Mutations in a minibinder against a Zixibacteria thioesterase domain

The target is a thioesterase domain-containing protein from a candidate division Zixibacteria bacterium. Its binding site comprises a strand, an adjacent helical surface and the loops around them. All structures and binding effects described here are computed by a structure prediction model, not measured in a laboratory.

Target sequence: MSAIKDYYTIRLHDTDSAGILFFANQFRIVHDVYENFLMQIGYGIRERFEKRDFLIPIVHAKADFLQPLKIGETIEIELSVAEIGQTSFTLHFRLTDSGGAAAGSVETVHATVDPKGTKKIDLPDGFRKKLEETNRGS

Starting binder, 67 residues: GRISEVTFYNGKDSIEIDKMFDEDSDSLFSRVTFKVKLNGKSYTFVSPYADNLAEAAEEAVEKYLAE

Structure prediction before any mutation:
Amino acid sequence: MSAIKDYYTIRLHDTDSAGILFFANQFRIVHDVYENFLMQIGYGIRERFEKRDFLIPIVHAKADFLQPLKIGETIEIELSVAEIGQTSFTLHFRLTDSGGAAAGSVETVHATVDPKGTKKIDLPDGFRKKLEETNRGS
Amino acid sequence: GRISEVTFYNGKDSIEIDKMFDEDSDSLFSRVTFKVKLNGKSYTFVSPYADNLAEAAEEAVEKYLAE
């Protein structure tokens, strides 16, 4: 079950000379969805900056590029929480074209790190709880 | 070749990025070593831009094309 579904219309500045989504922008688009997710669960980027309680760097990503996505096409991005670890969590993003076909995917692994950025820490209890609630489809 | 001429959406292409932290350093963000696997071939580089996956992917593809 997805934590969030978002929609994005491919724009001219997202595409190559053939009007196809440039591969690097697949990472940028899903990152926007990730930030929306964090905001939705009460751990938005602004709050992290203000509280300075922990950092959430991305430590691993994998992207697959299945079908061309065209300028002007509205796509669906589905975010799900794939795994919740001791000091990390994994998100999956599924990009679906306007016809309902899987067009791409991204997996990201995020570590939780102390506010000074020196060491990985256990997922803070409140944050872990929010990820777990999302995974249950609350 | 040019990066703009590379076509990825063919059902076979993938990019895998690992950020390798020096856990003994004073900061996980001061310099980050990227290992990027582009369709099974690996590229390793150090970047001053620690958290931009798109730029890491672009740099790896540029290195591939320069070969």
């Amino acid at each position: 079950m997805s934590a969030i579904k978002d929609y994005y219309t491919i724009r001219l500045h997202d595409t190559d000379s053939a009007g196809i989504l440039f591969f690097a922008n697949q990472f940028r688009i899903v990152h926007d969805v990730y930030e929306n997710f964090l905001m939705q669960i009460g751990y938005g980027i602004r709050e992290r900056f203000e509280k300075r309680d922990f950092l959430i760097p991305i430590v691993h990503a994998k992207a697959d590029f299945l079908q061309p996505l065209k300028i002007g096409e509205t796509i669906e991005i589905e975010l799900s929480v794939a795994e919740i670890g001791q000091t990390s969590f994994t998100l999956h993003f599924r990009l679906t074209d306007s016809g309902g076909a899987a067009a791409g995917s991204v997996e990201t692994v995020h570590a939780t790190v102390d506010p000074k950025g020196t060491k990985k820490i256990d997922l803070p209890d409140g944050f872990r709880k929010k990820l777990e609630e999302t995974n249950r489809g609350s | 070749g040019r990066i703009s001429e590379v076509t990825f959406y063919n059902g076979k292409d993938s990019i895998e990025i690992d950020k390798m932290f020096d856990e003994d350093s004073d900061s996980l963000f001061s310099r980050v070593t990227f290992k990027v696997k582009l369709n099974g071939k690996s590229y390793t580089f150090v970047s001053p831009y620690a958290d931009n996956l798109a730029e890491a992917a672009e740099e790896a593809v540029e290195k591939y094309l320069a070969e």

The binder's first strand pairs with the target strand running from Val59 to Phe65, and its helix lies against target Phe23, Ala24, Phe27 and Arg28. Each variant is made from, and compared with, the working design, which is initially the starting binder. Mutated positions always belong to the binder, and the residues they contact belong to the target.

The first variant is I15M/D18E/V61Y. On the binder's strand, Ile15 packs against Phe23, Phe27 and Phe65, and Asp18 hydrogen-bonds to His60; on its helix, Val61 touches Phe23. Predicted binding is weaker. Met15 keeps its partners, but Glu18 loses the hydrogen bond. Tyr61 reaches Phe22 while binder Ile3 loses Phe22 and Phe23, which suggests crowding by the larger ring.

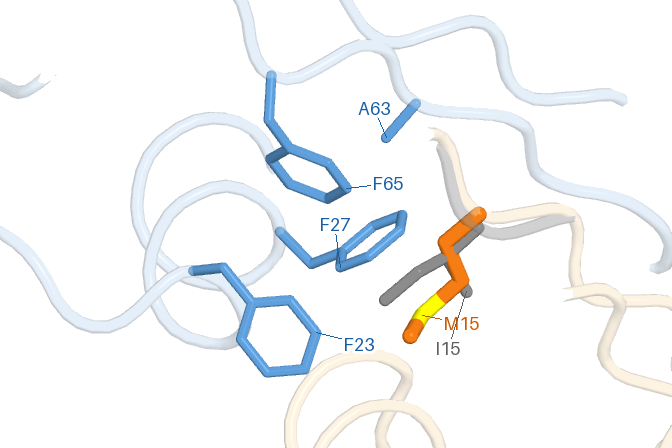
I15M beside target Phe23, Phe27, Ala63 and Phe65, with the old side chain gray, the new one orange and target residues blue. Only one of the repeated predictions is pictured each time, with dashes for its possible hydrogen bonds; only those that persist from model to model count as bonds in the text.

F8Y/D13R/S14Y changes loop residue Phe8, which packs on Phe23 and Phe65, and two strand residues: Asp13, backbone-bonded to Phe65, and Ser14, resting on Asp64. The predicted effect is negative. The model cannot place this binder reliably, so the cause is unresolved.

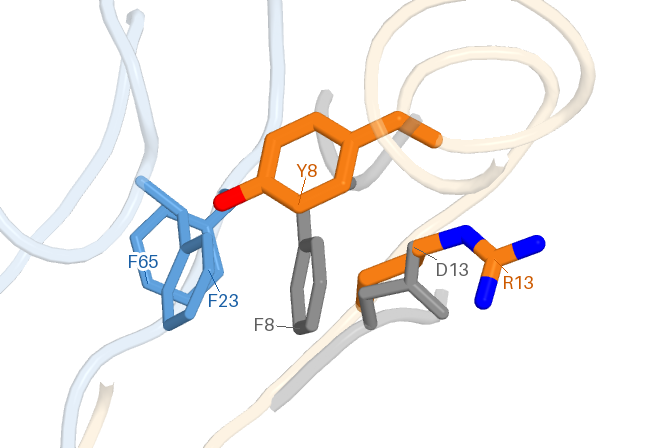
F8Y and D13R with target Phe23 and Phe65.

In Y9L/N10D/I17L, loop residue Tyr9 starts out against Leu21, Phe65, Gln67 and Pro68, with a hydrogen bond to Gln26. Asn10 grazes Phe65 and Leu66, and strand residue Ile17 packs on Phe27. The variant has weaker predicted binding. Leu9 only brushes Pro68, Asp10 makes no lasting contact, and Leu17 keeps its backbone bonds but misses Phe27. These losses cannot be weighed separately.

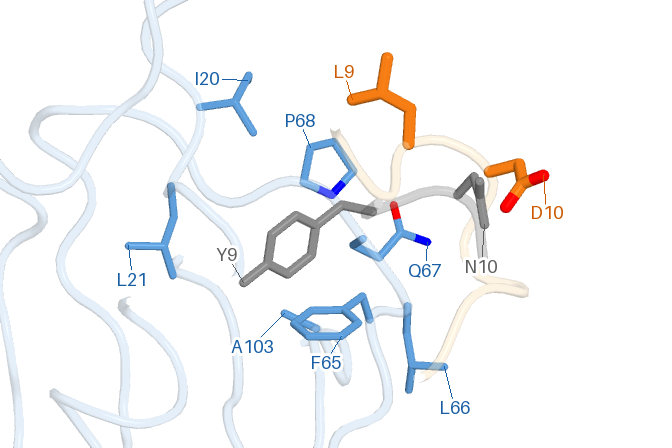
Y9L and N10D near target Leu21, Phe65, Leu66 and Pro68.

F8Y/F21Q/L53I alters Phe8 again, along with strand residue Phe21, which lies on Val59, and helix residue Leu53, which contacts Phe27, Ile58 and Ala61. Binding is predicted to weaken. Tyr8 adds contacts, including a hydrogen bond to the Phe23 backbone, but Gln21 leaves the interface and Ile53 loses Ala61. The lost nonpolar packing may outweigh the gain.

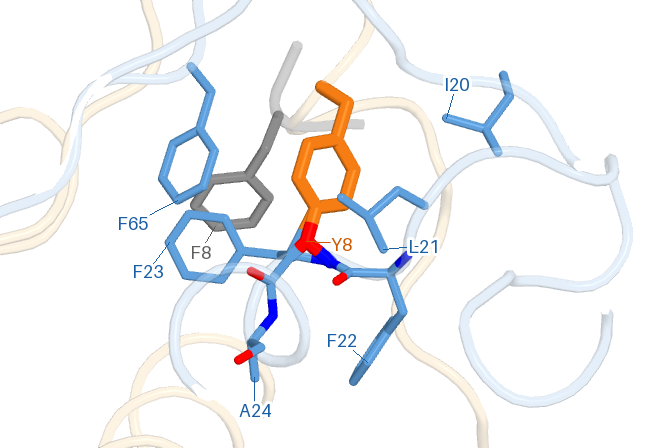
F8Y among target Ile20, Leu21, Phe23 and Phe65.

F8Y/F21Y/A54S adds a hydroxyl to each of those two phenylalanines and to helix residue Ala54, which sits against Ala24 and Arg28. The predicted effect is negative. Tyr21 stays on Val59, but Tyr8 loses Phe65 and Ser54 loses Arg28. Polar groups may be costly on these largely nonpolar surfaces.

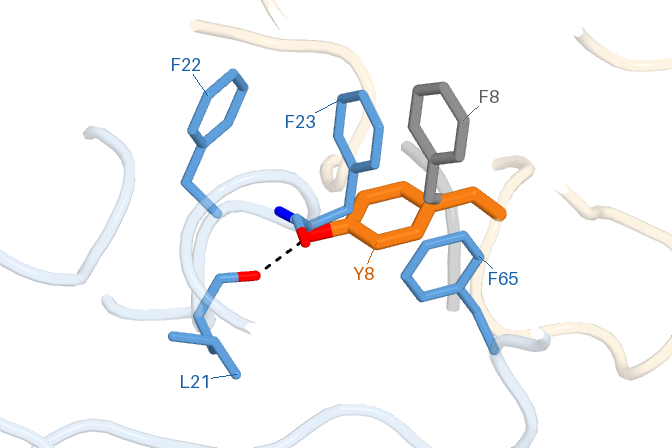
F8Y with target Leu21, Phe22, Phe23 and Phe65.

I17W/L28M/D51L replaces Ile17 on Phe27 and two loop residues: Leu28, which packs on Val113, Gly117, Thr118 and Lys119, and Asp51, which skims Pro57 and Ile58. Weaker binding is predicted. Trp17 packs on Ala61 instead of Phe27, perhaps because the indole fits poorly. Met28 trades Thr118 and Lys119 for Pro57, and Leu51 finds no partner.

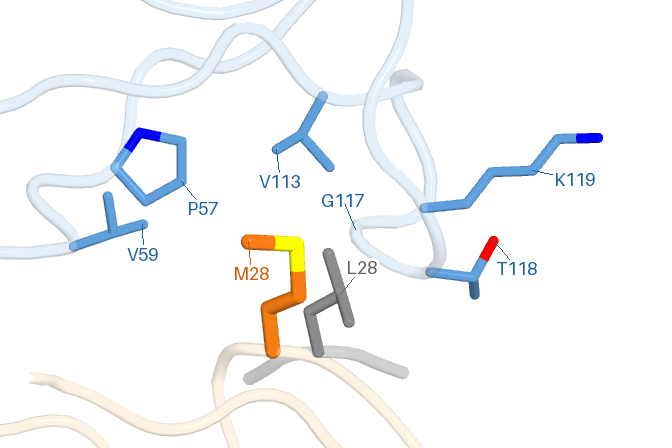
L28M near target Pro57, Val113, Gly117, Thr118 and Lys119.

S14D/E16L/V61I involves Ser14 on Asp64, strand residue Glu16 on His60 and Lys62, and Val61 on Phe23. Predicted binding is much weaker, with no dependable placement. Putting a carboxylate beside Asp64 while removing one beside Lys62 could be electrostatically unfavorable.

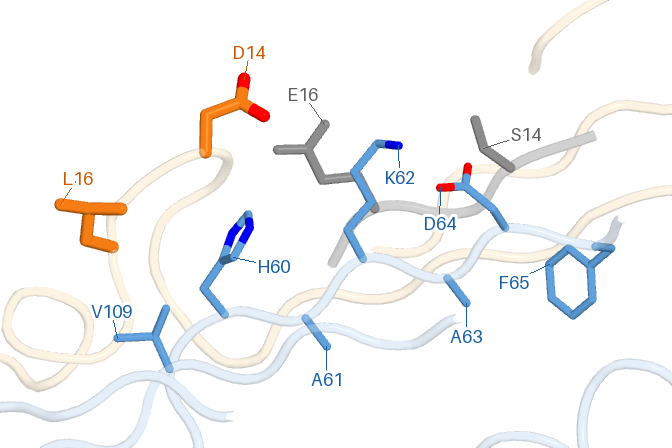
E16L and S14D, overlaid on the earlier design's pose, with target His60, Lys62 and Asp64.

Y9H/D18N/E58W changes Tyr9, bonded to Gln26, and Asp18, bonded to His60. It also replaces helix residue Glu58, which packs on Phe22 and Ala24 and forms a salt bridge with Arg28. The predicted effect is negative, and the binding position is uncertain. Tryptophan cannot form that salt bridge, which may contribute.

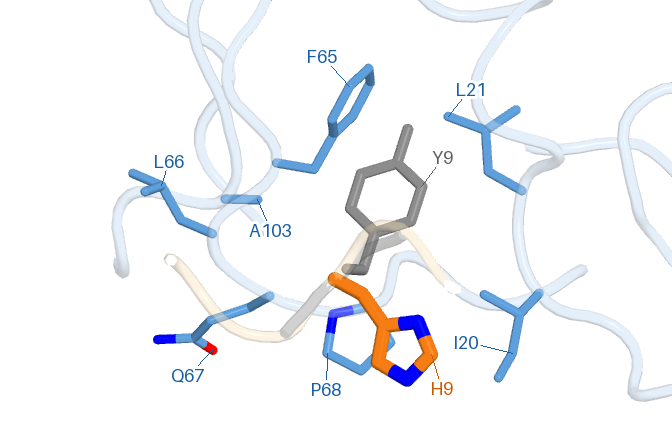
Y9H near target Leu21, Phe65, Gln67 and Pro68.

Y9S/K19F/Y64F shrinks Tyr9 and replaces strand residue Lys19, which packs on Ile58 and Val59 and hydrogen-bonds to the Ile58 backbone. Helix residue Tyr64 has no stable target contact. Predicted binding is stronger, and this becomes the working design. Ser9 retains only Pro68, and binder Ile17 loses Phe27. Phe19 keeps the packing and strand pairing without the bond to Ile58, while binder Phe21 gains Val113, Lys119 and Lys120. Better nonpolar packing at this end of the strand is a plausible cause.

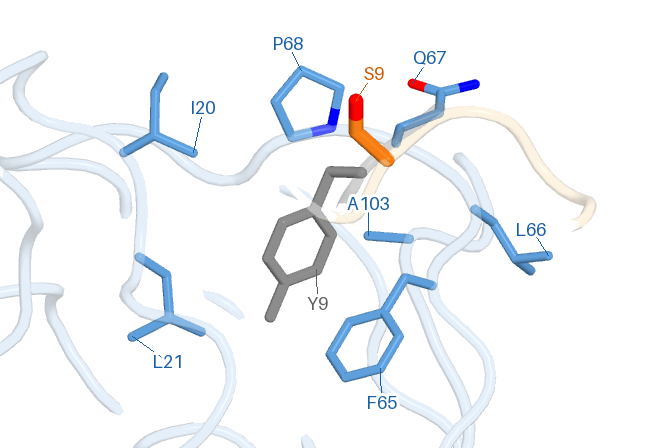
Y9S near target Leu21, Phe65, Gln67 and Pro68.

N10L/K12F/I17V changes loop residues Asn10 and Lys12, both lightly touching Phe65, and Ile17, backbone-bonded to Ala61. The predicted effect is strongly negative. No trustworthy complex emerges, so contacts offer no explanation.

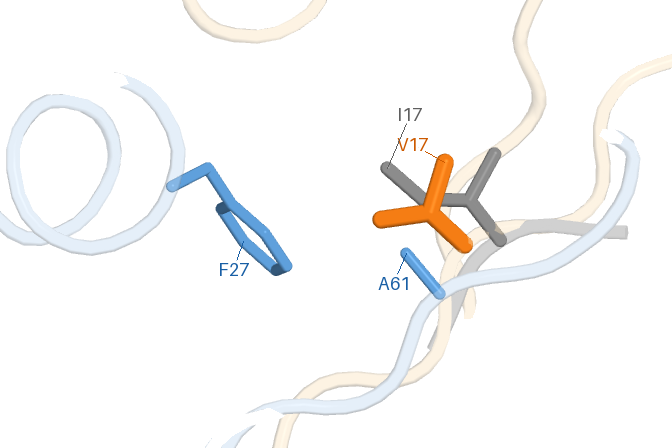
I17V with target Phe27 and Ala61.

S4H/F8Y/I17L alters loop residue Ser4, which grazes Asp16, Ser17 and Phe22, together with Phe8 on Phe23 and Phe65 and Ile17 opposite Ala61. Binding is predicted to be far weaker. His4 remains marginal and Leu17 stays paired. Tyr8 spreads onto Leu66, Gln67 and Pro68, while binder Ser9 loses Pro68 and binder Ile3 loses Phe22 and Phe23, suggesting a displaced loop.

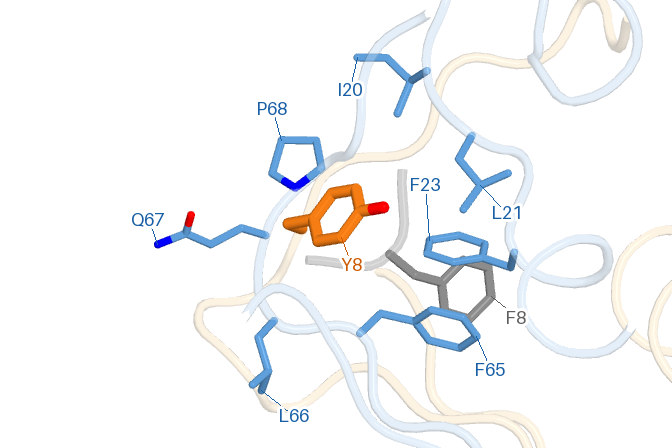
F8Y, with the old binder overlaid on the new pose, near target Phe23, Phe65 and Pro68.

S9M/A54M/V61K enlarges Ser9 on Pro68, Ala54 on Ala24 and Arg28, and Val61 on Phe23. The variant has much weaker predicted binding. Met9 makes only glancing contacts, Met54 shifts from Ala24 to Phe27, and Lys61 moves to Phe22. Binder Ile3 and Ala57 both lose Phe23, so long side chains may prevent the helix from seating closely.

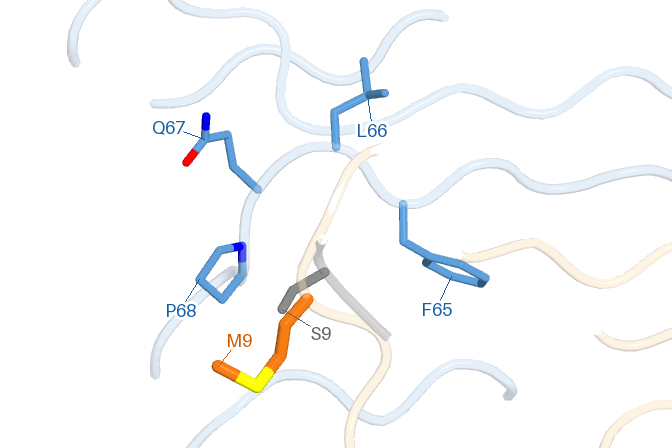
S9M beside target Phe65, Leu66, Gln67 and Pro68.

I3L/F19K/L53N replaces loop residue Ile3 on Phe22 and Phe23, Phe19 on Ile58 and Val59, and Leu53 on Phe27, Ile58 and Ala61. The predicted effect is large and negative, and the model settles on no clear arrangement. Two polar side chains facing the hydrophobic surface around Ile58 are a possible cause.

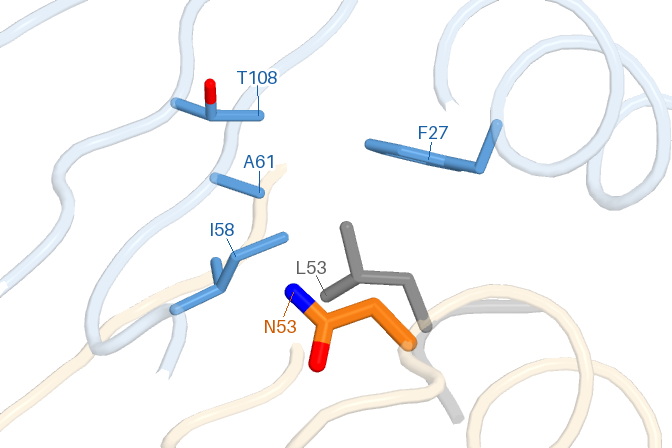
L53N with target Phe27, Ile58 and Ala61.

S4E/E5D/F8M lies within the binder's N-terminal loop, where Ser4 and Glu5 only brush Ser17 and Phe8 packs on Phe23 and Phe65. Stronger binding is predicted, and all three mutations enter the working design. The Glu4 backbone and Asp5 now hydrogen-bond to Ser17, and Met8 keeps both aromatic partners. Binder Ser9 and Asn10 gain backbone bonds to Gln67 and Phe65, so the loop probably sits better as a whole.

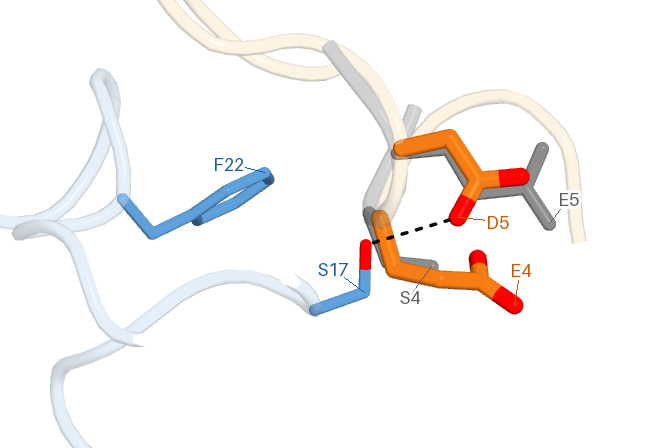
S4E and E5D with target Ser17 and Phe22.

T7S/S9Y/F19P changes loop residue Thr7, which bonds to Asp16 and packs on Ile20, Ser9 on Gln67 and Pro68, and Phe19 on Ile58 and Val59. Predicted binding is weaker. Tyr9 recovers its original contacts but lacks the Gln67 backbone bond, and Ser7 merely grazes Asp16. Pro19 loses Ile58 and the backbone bond to Val59; having no amide hydrogen, it likely interrupts strand pairing.

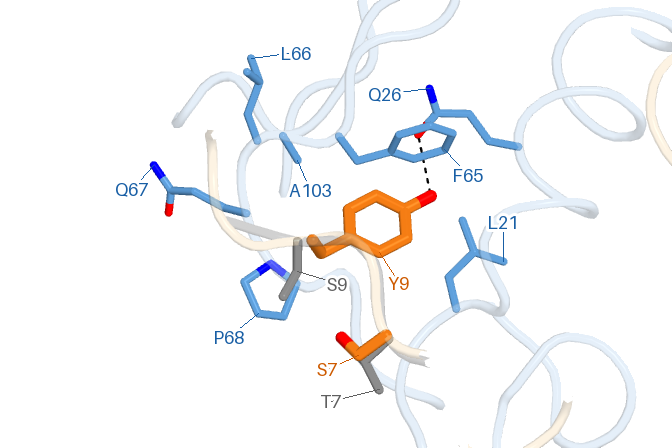
S9Y and T7S with target Leu21, Gln26, Phe65, Gln67 and Pro68.

L28E/L53Y/E58Q replaces Leu28, now on Pro57, Val113 and Gly117, Leu53 on Phe27, Ile58 and Ala61, and Glu58, salt-bridged to Arg28. The predicted effect is strongly negative. The binder shifts, and its Glu4 loses the bonds to Ser17. Glu28 keeps only Gly117, Tyr53 adds a hydrogen bond to His31, and Gln58 hardly contacts Arg28. The lost salt bridge and added bulk may both unseat the helix.

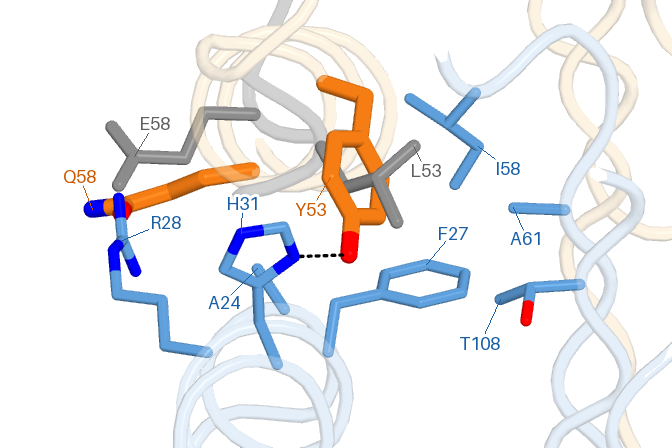
L53Y and E58Q with target Ala24, Phe27, Arg28, His31 and Ile58.

L28I/Y43R/L53P changes the same two leucines, with the same partners, plus Tyr43, which lies on the binder's third strand without a regular target contact. Predicted binding is stronger, and the variant becomes the working design. Ile28 touches only Gly117, Arg43 remains out of contact, and Pro53 keeps Phe27, Ile58 and Ala61. The contacts do not explain the gain, though proline may stiffen this part of the binder.

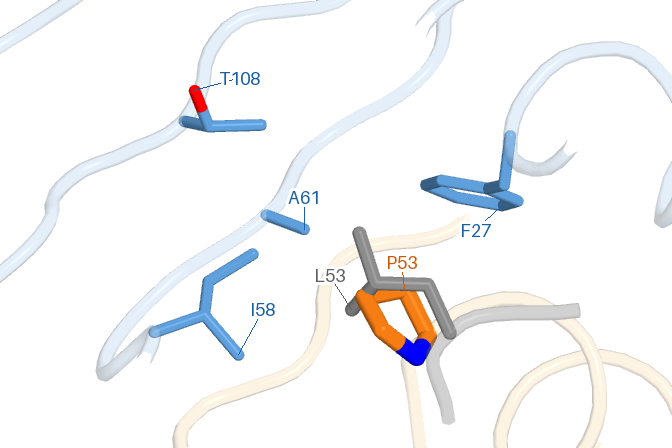
L53P with target Phe27, Ile58 and Ala61.

This design is the best overall, combining Y9S/K19F/Y64F, S4E/E5D/F8M and L28I/Y43R/L53P. Its predicted binding is far stronger than the starting binder's, and its interface is modelled with confidence.

Final binder: GRIEDVTMSNGKDSIEIDFMFDEDSDSIFSRVTFKVKLNGKSRTFVSPYADNPAEAAEEAVEKFLAE

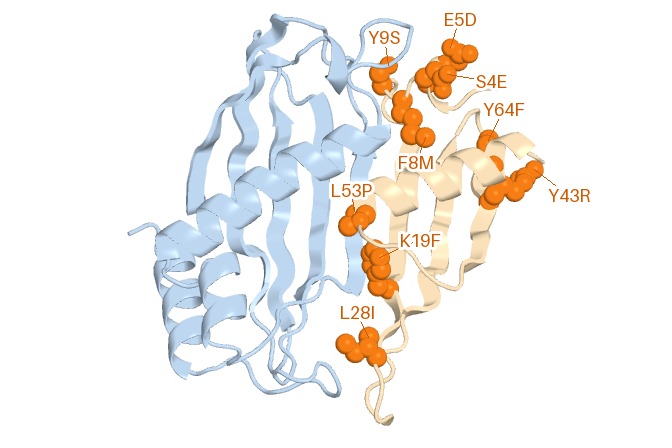
The final complex, with the target pale blue, the binder pale orange and side chains that differ from the start as orange spheres.

Because mutations come in groups, preferences at single positions remain inferences. The predictions favor an unbroken binder strand paired with target Val59, Ala61, Ala63 and Phe65. They favor nonpolar side chains at binder positions 3, 8, 15 and 17 over the target's Phe22, Phe23, Phe27 and Phe65, and phenylalanines at 19 and 21 toward Ile58, Val59 and Val113. On the binder helix, they favor compact nonpolar residues at 53, 54, 57 and 61.

The favored polar contacts are binder Glu58 with Arg28, Asp18 with His60, and Glu16 beside Lys62. In the loop, binder Glu4, Asp5 and Thr7 bond to target Ser17 and Asp16, and a small serine at 9 bonds through its backbone to Gln67. Changes to avoid, all of which accompany weaker predicted binding, are tyrosine at binder position 8, proline at 19, replacement of Ile17 or Glu58, and larger side chains at 54 or 61.